Client: Which surface does this nanobody cover on Sirex odorant binding protein 9?

The target is: MEKLRLVIILTLCFQTILIRAKLPDWVPPDIIELVAEDKKRCMDEHKVDQATIDKADNGDIPNEQNIKCYMHCMMESFSVIDENGEIEEETFVGFLPEQFQTKARQSLSACANKGGADPCDKLYNTMMCFIPLAPELWYVL

The starting nanobody is: QVQLQESGGGLVQPGGSLRLSCAASGTNISNHIVGWYRQAPGKERELVASILTPRKTKYAESVEGRFTISRDNVKNTLYLQMNSLKPEDTAMYYCRDVWRGSWGQGTQVTVSS

Co-folded model of the target and the binder:
Amino acid sequence: MEKLRLVIILTLCFQTILIRAKLPDWVPPDIIELVAEDKKRCMDEHKVDQATIDKADNGDIPNEQNIKCYMHCMMESFSVIDENGEIEEETFVGFLPEQFQTKARQSLSACANKGGADPCDKLYNTMMCFIPLAPELWYVL
Amino acid sequence: QVQLQESGGGLVQPGGSLRLSCAASGTNISNHIVGWYRQAPGKERELVASILTPRKTKYAESVEGRFTISRDNVKNTLYLQMNSLKPEDTAMYYCRDVWRGSWGQGTQVTVSS
């Protein structure tokens, strides 16, 4: 009984932390505050909940328009991608630590010119190419 | 070794202006996420302004329209222009390079008659 209660309490605490602790350890916690307003706007606009964002953060991106457009909305809010789904490479790698930027450039370049039915789908296709090449660099806020 | 050095703080009257500088050495901050934070006595450190990308800046609501963040890539220096200063702006101001985890030592801003 006491051991089971302790496990339940620890699980509840870890799930609260997991809402924000799904990000890689090298992502500074400051970035959560910096993006919070745009995150709320993009979640509301595209009807996306945190559970779906957590799946995408883990590399399991549902092929559904709402999460694809959420990711596009977030990237466009910071000028990482334009309205046509074209990624600005130097801005993209600027959201990564310096030691990862070379691999990120190479991986993104290898995924260049992916098409799609719309800018959100184009981004999705680019990321589905990128994630296998550099899975340790992937995260979604 | 990365170093951030703040300067330009001081005592100023309400309505006055100050320009804070943060000189970076040991790294080039031109493509980094950088910002200014402040901490008043007895309060938590709070975001004042940040440059997230070359075209995206963020401001705390309390300073929007009064403060301007900018970066000089030639001098490798981050600035905070502070206009229409209020007593509530009294704090220690810190420069930060977000991805490097670096903080400066701080520069005191005091707004008082």

Consultant: It covers a nonpolar patch around the target's Pro28, Ile31, Leu34, Phe78 and Phe95, bordered by acidic Asp30, Asp38 and Glu98. Numbering is sequential along each chain, without an antibody scheme. All structures and binding effects here are computed, and none is measured.

Client: What does N31A/L52V do?

Consultant: It is predicted to be neutral, so the start remains the running best. In CDR1, Ala31 grazes the target's Gly94, as asparagine did. In CDR2, Val52 keeps leucine's contacts with the target's Leu34 and Phe78 and adds Phe95, so a smaller branched hydrocarbon seems acceptable.

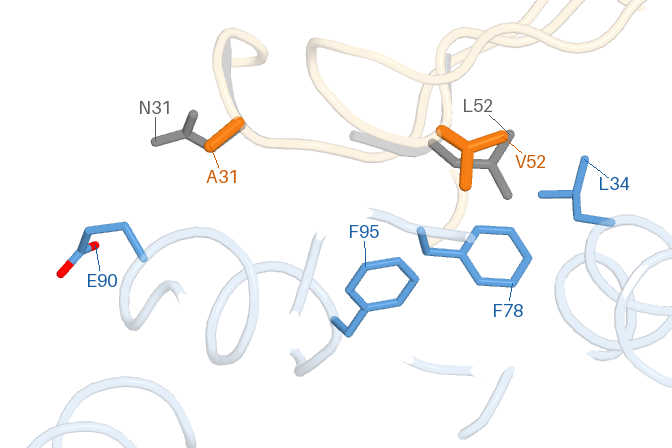
N31A/L52V near the target's Leu34, Phe78, Glu90 and Phe95, with old side chains gray, new ones orange and target residues blue. The close-ups each come from a single predicted structure, whose polar contacts are dashed; the text counts only contacts that most of the models share.

Client: And T53W/K58I?

Consultant: It scores far below the running best and yields no reliable bound structure. In CDR2, Thr53 had nestled against the target's Phe78, Thr91 and Phe95, hydrogen-bonding to the Phe78 backbone, while Lys58 formed a salt bridge with the target's Asp38. Tryptophan may be too bulky, though the lost charge could also matter.

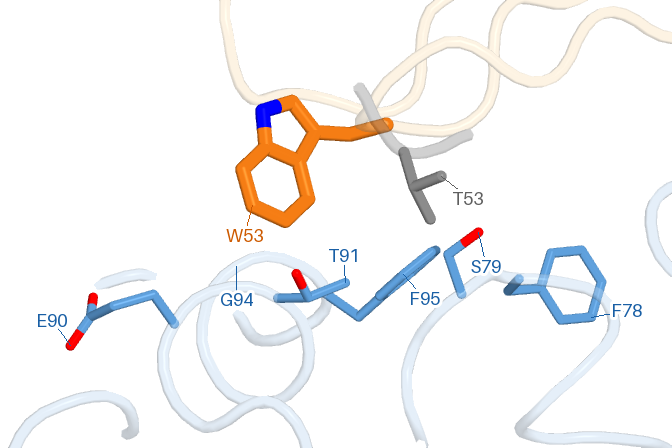
T53W beside the target's Phe78, Thr91 and Phe95.

Client: What about T53L/K58I?

Consultant: The modelled interaction gets weaker. Leu53 retains only the target's Phe95, losing threonine's hydrogen bond and other packing. Ile58 trades the salt bridge for contact with the target's Leu34. Either loss could contribute.

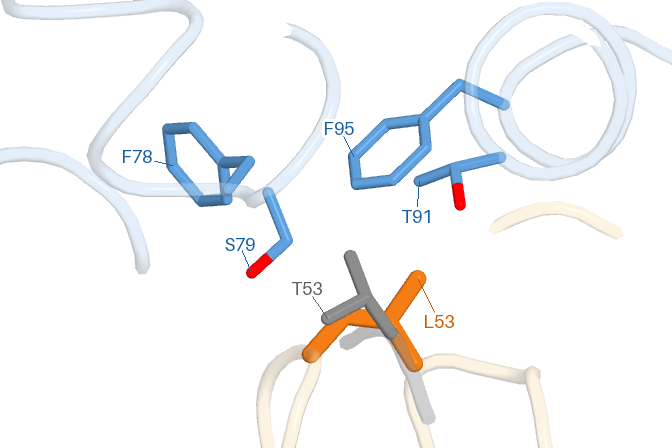
T53L with the target's Phe78, Thr91 and Phe95.

Client: How does L52G/W99Y fare?

Consultant: It is predicted to be strongly deleterious, with no dependable pose. Trp99 in CDR3 had lain against the target's Trp26, Val27, Pro28, Ile31, Phe95, Leu96 and Pro97. Tyrosine brings a hydroxyl to that nonpolar site, while glycine removes the binder's Leu52 side chain, so the two effects cannot be separated.

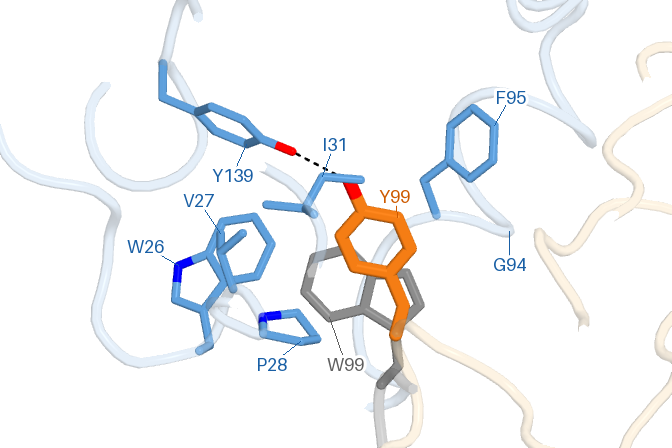
W99Y among the target's Trp26, Pro28, Ile31 and Phe95.

Client: And I33T/S50K?

Consultant: The modelled interaction gets much weaker, and the binder cannot be placed confidently. Ile33 in CDR1 had rested on the target's Phe95, and Ser50 in CDR2 had brushed the target's Leu34. Adding a hydroxyl and a long, charged side chain plausibly suits this oily surface poorly.

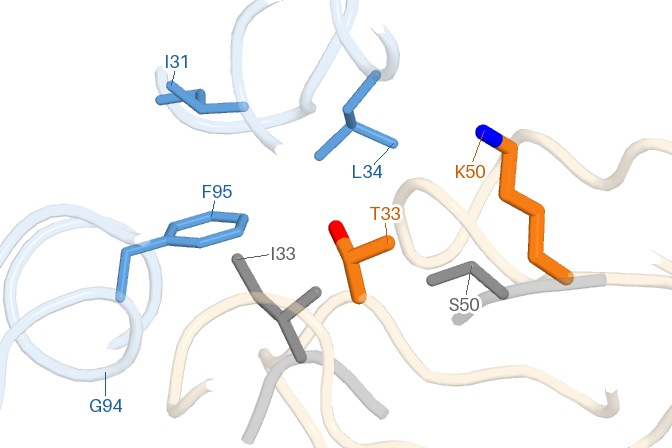
I33T/S50K near the target's Ile31, Leu34 and Phe95.

Client: What happens with L52F/R100K?

Consultant: It scores far below the running best, with no trustworthy pose. A rigid ring at binder position 52 might crowd the target's Leu34 and Phe78. In CDR3, lysine keeps Arg100's charge but may not reproduce its salt bridge to the target's Glu98.

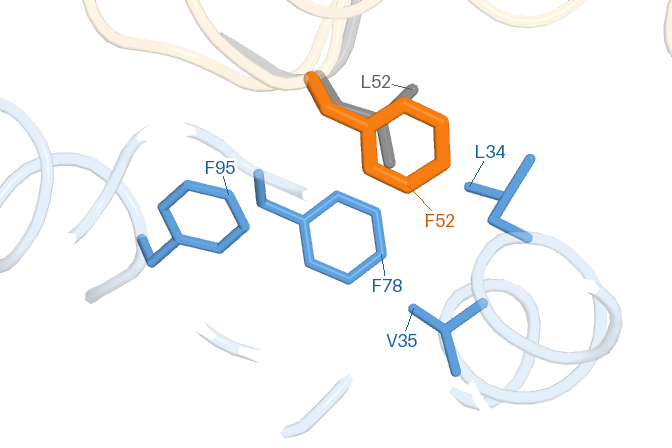
L52F beside the target's Leu34, Val35, Phe78 and Phe95.

Client: And H32G?

Consultant: This edit is predicted to be beneficial and becomes the running best. His32 in CDR1 had no persistent target contact, and glycine only skims the target's Gly94. The contacts don't explain the gain, though glycine's backbone freedom may help the loop settle.

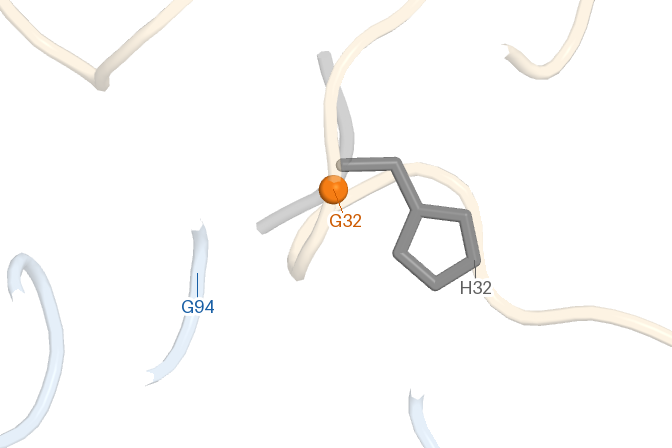
H32G next to the target's Gly94.

Client: What does T53Y do?

Consultant: The modelled interaction gets much weaker, and no convincing complex emerges. Thr53 had fitted against the target's Phe78, Thr91 and Phe95. This step isolates the position and, together with the tryptophan and leucine results, suggests little room there.

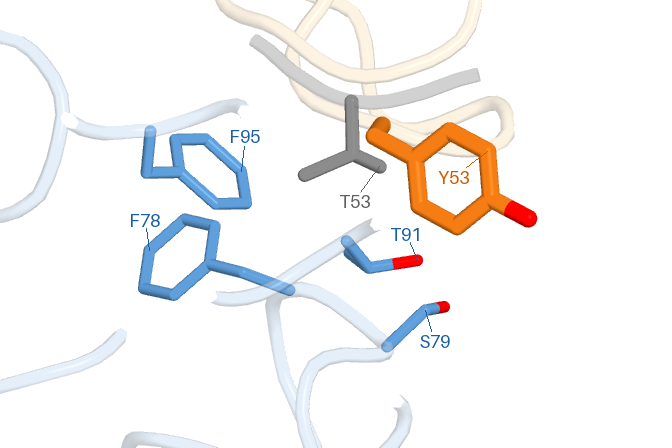
T53Y with the target's Phe78, Ser79, Thr91 and Phe95.

Client: How about T53G/W99F?

Consultant: It scores above the running best and replaces it. Gly53 only lightly touches threonine's former neighbours. Phe99 gives up tryptophan's hydrogen bond to the target's Gly94 backbone but keeps the nonpolar contacts, adding the target's Val27 and Tyr139. The binder's Pro54 now meets the target's Ser79, although the Arg100 salt bridge goes and the binder's Lys56 nears the target's like-charged Arg41. A closer nonpolar fit may outweigh those costs, but neither edit can be credited alone.

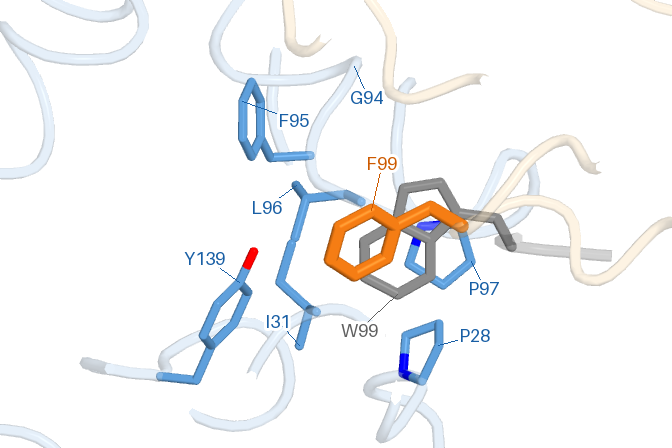
W99F among the target's Pro28, Ile31, Phe95, Pro97 and Tyr139.

Client: And L52P/F99W?

Consultant: The pair is predicted to be strongly deleterious. Pro52 keeps the target's Phe78 but loses Leu34, and the binder's Arg55 loses a hydrogen bond to the target's Ser79. Trp99 regains its hydrogen bond while dropping the target's Val27 and Tyr139. Since earlier designs accommodated tryptophan, proline distorting CDR2 is the likelier cause.

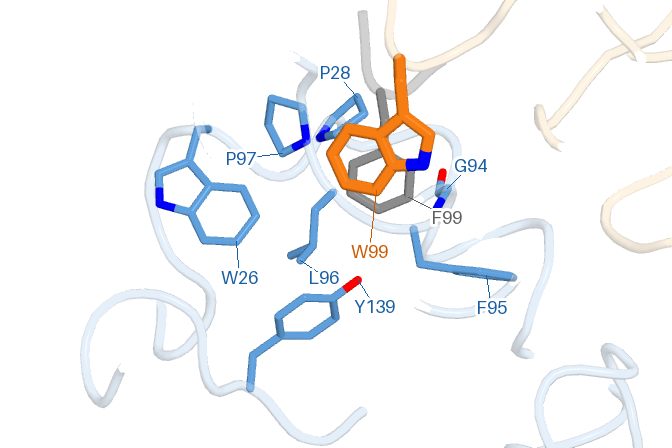
F99W with the target's Trp26, Pro28, Gly94 and Phe95.

Client: What comes of P54A/R55Y?

Consultant: It scores far below the running best. Ala54 loses proline's contact with the target's Ser79, while Tyr55 preserves arginine's hydrogen bond to that serine and also packs against it. Such modest changes hardly explain the drop; proline may be holding CDR2 in shape.

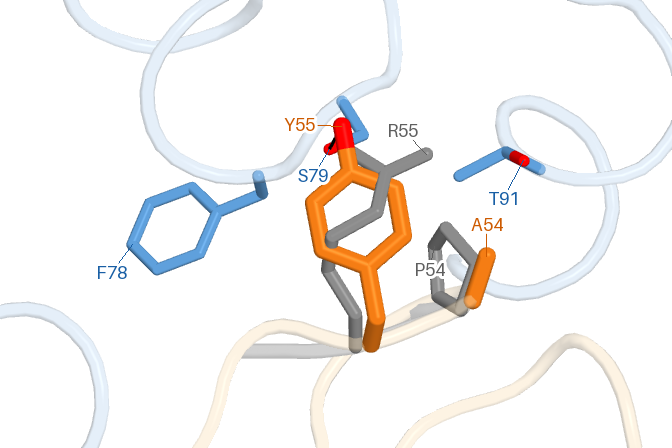
P54A/R55Y near the target's Phe78, Ser79 and Thr91.

Client: And P54H/F99M?

Consultant: The modelled interaction gets much weaker. His54 swaps proline's contact with the target's Ser79 for a hydrogen bond to Thr91. Met99 loses the target's Val27, Ile31 and Tyr139. A flexible chain probably fills that site less well than a ring, though proline's removal may also count.

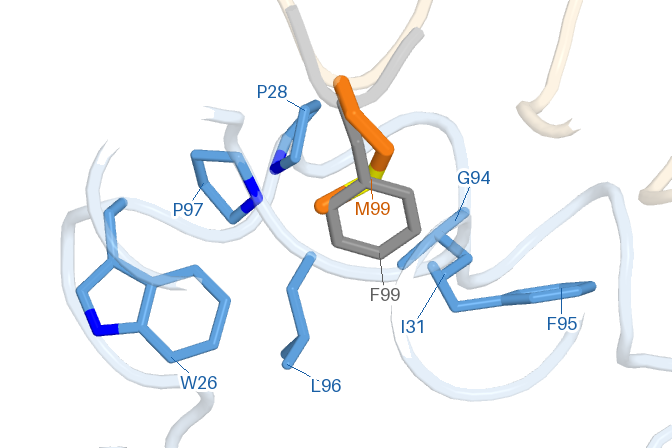
F99M among the target's Trp26, Pro28, Ile31 and Phe95.

Client: What does V98H do?

Consultant: It scores about level with the running best and is not kept. In CDR3, valine touched the target's Pro28, whereas histidine hydrogen-bonds to Asp30 and meets Ile31 and Leu34. Meanwhile the binder's Lys58 loses the target's Leu34 and its Phe99 loses the target's Val27, so gains and losses may cancel.

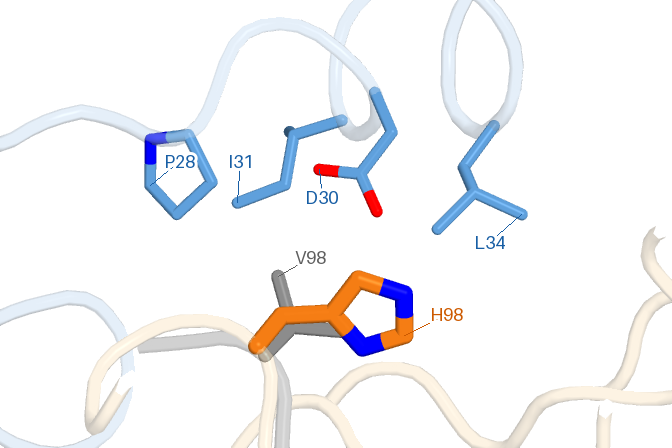
V98H beside the target's Pro28, Asp30, Ile31 and Leu34.

Client: How does R96L/F99L fare?

Consultant: It is predicted to be deleterious. In CDR3, Leu96 cannot replace arginine's salt bridge to the target's Asp30, and the binder's framework Tyr37 loses its hydrogen bond to that aspartate too. Leu99 keeps only the target's Pro28 and Phe95. Both polar pairing and nonpolar coverage shrink, and either could be responsible.

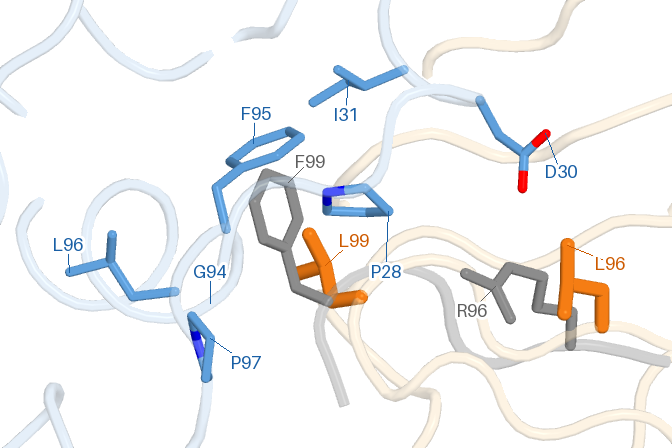
R96L/F99L with the target's Pro28, Asp30, Ile31 and Phe95.

Client: And K56R/K58I?

Consultant: The modelled interaction gets stronger, making this the running best. Like lysine, Arg56 in CDR2 meets the target's Phe78 and pairs with Asp38, but it also bridges to Glu37, and the close approach to Arg41 disappears. Ile58 gives up its salt bridge but stays on the target's Leu34, while the binder's framework Leu47 gains the target's Glu33. Arginine's broad charged group may serve both acids, leaving position 58 free to be nonpolar. This also points to position 53 in the earlier losses involving K58I.

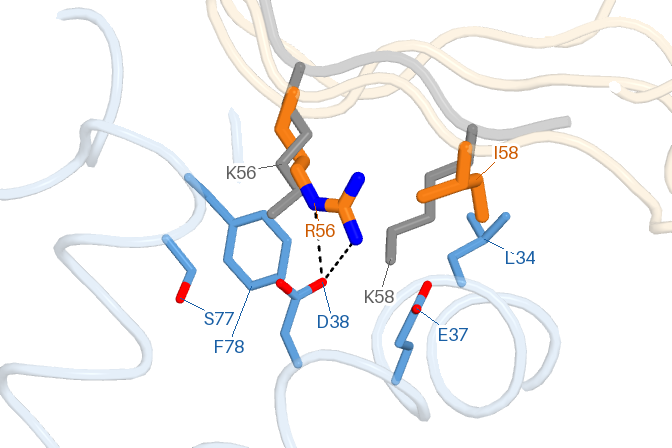
K56R/K58I near the target's Leu34, Glu37, Asp38 and Phe78.

Client: What about L52F/R100S?

Consultant: It scores far below the running best. Phe52 contacts the target's Leu34 and Phe78 as leucine did, and Ser100 loses only arginine's glancing contacts around the target's Glu98. However, the binder's Arg56 loses the target's Glu37, and its Phe99 loses the target's Leu96. The ring may displace the binder, although both L52F steps also remove Arg100.

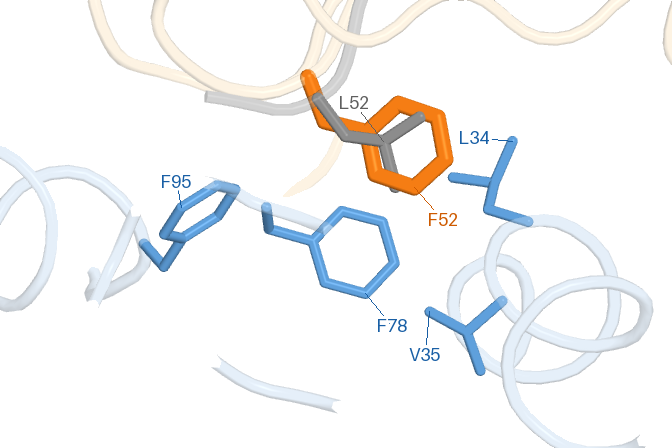
L52F against the target's Leu34, Val35, Phe78 and Phe95.

Client: Which design is best overall?

Consultant: The one carrying H32G/T53G/K56R/K58I/W99F. It scores far above the start and has a confidently predicted interface.

Its sequence is: QVQLQESGGGLVQPGGSLRLSCAASGTNISNGIVGWYRQAPGKERELVASILGPRRTIYAESVEGRFTISRDNVKNTLYLQMNSLKPEDTAMYYCRDVFRGSWGQGTQVTVSS

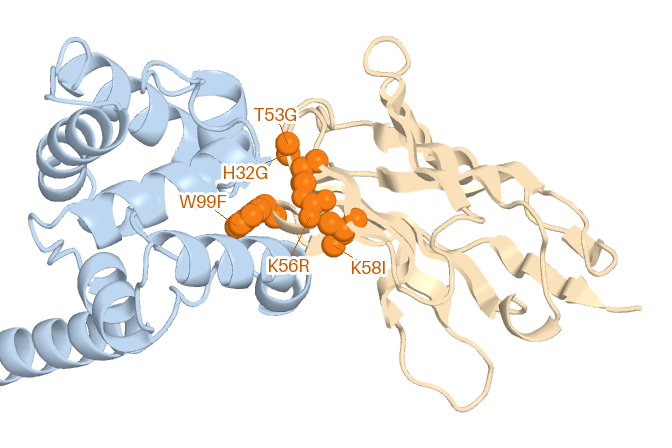
The final complex, with the target pale blue, the binder pale orange and side chains that differ from the start as orange spheres.

Client: So what does this target want from a binder?

Consultant: The predictions favor a nonpolar core with charged partners at its edge. Binder position 99 suits an aromatic ring, with phenylalanine in the best design, against the target's Pro28, Ile31 and Phe95. Branched hydrocarbons at binder positions 33, 47, 52 and 58 cover the target's Leu34, Phe78 and Phe95. The binder's Arg96 and Tyr37 engage the target's Asp30, and its Arg56 pairs with the target's Glu37 and Asp38. Within the binder's loops, the predictions favor glycine at 32, a small residue at 53 and proline at 54.

The clearest thing to avoid is bulk at binder position 53. Designs also score lower with glycine, proline or phenylalanine at 52, methionine, leucine or tyrosine at 99, or threonine at 33 with lysine at 50, but those warnings rest on paired edits and are less certain.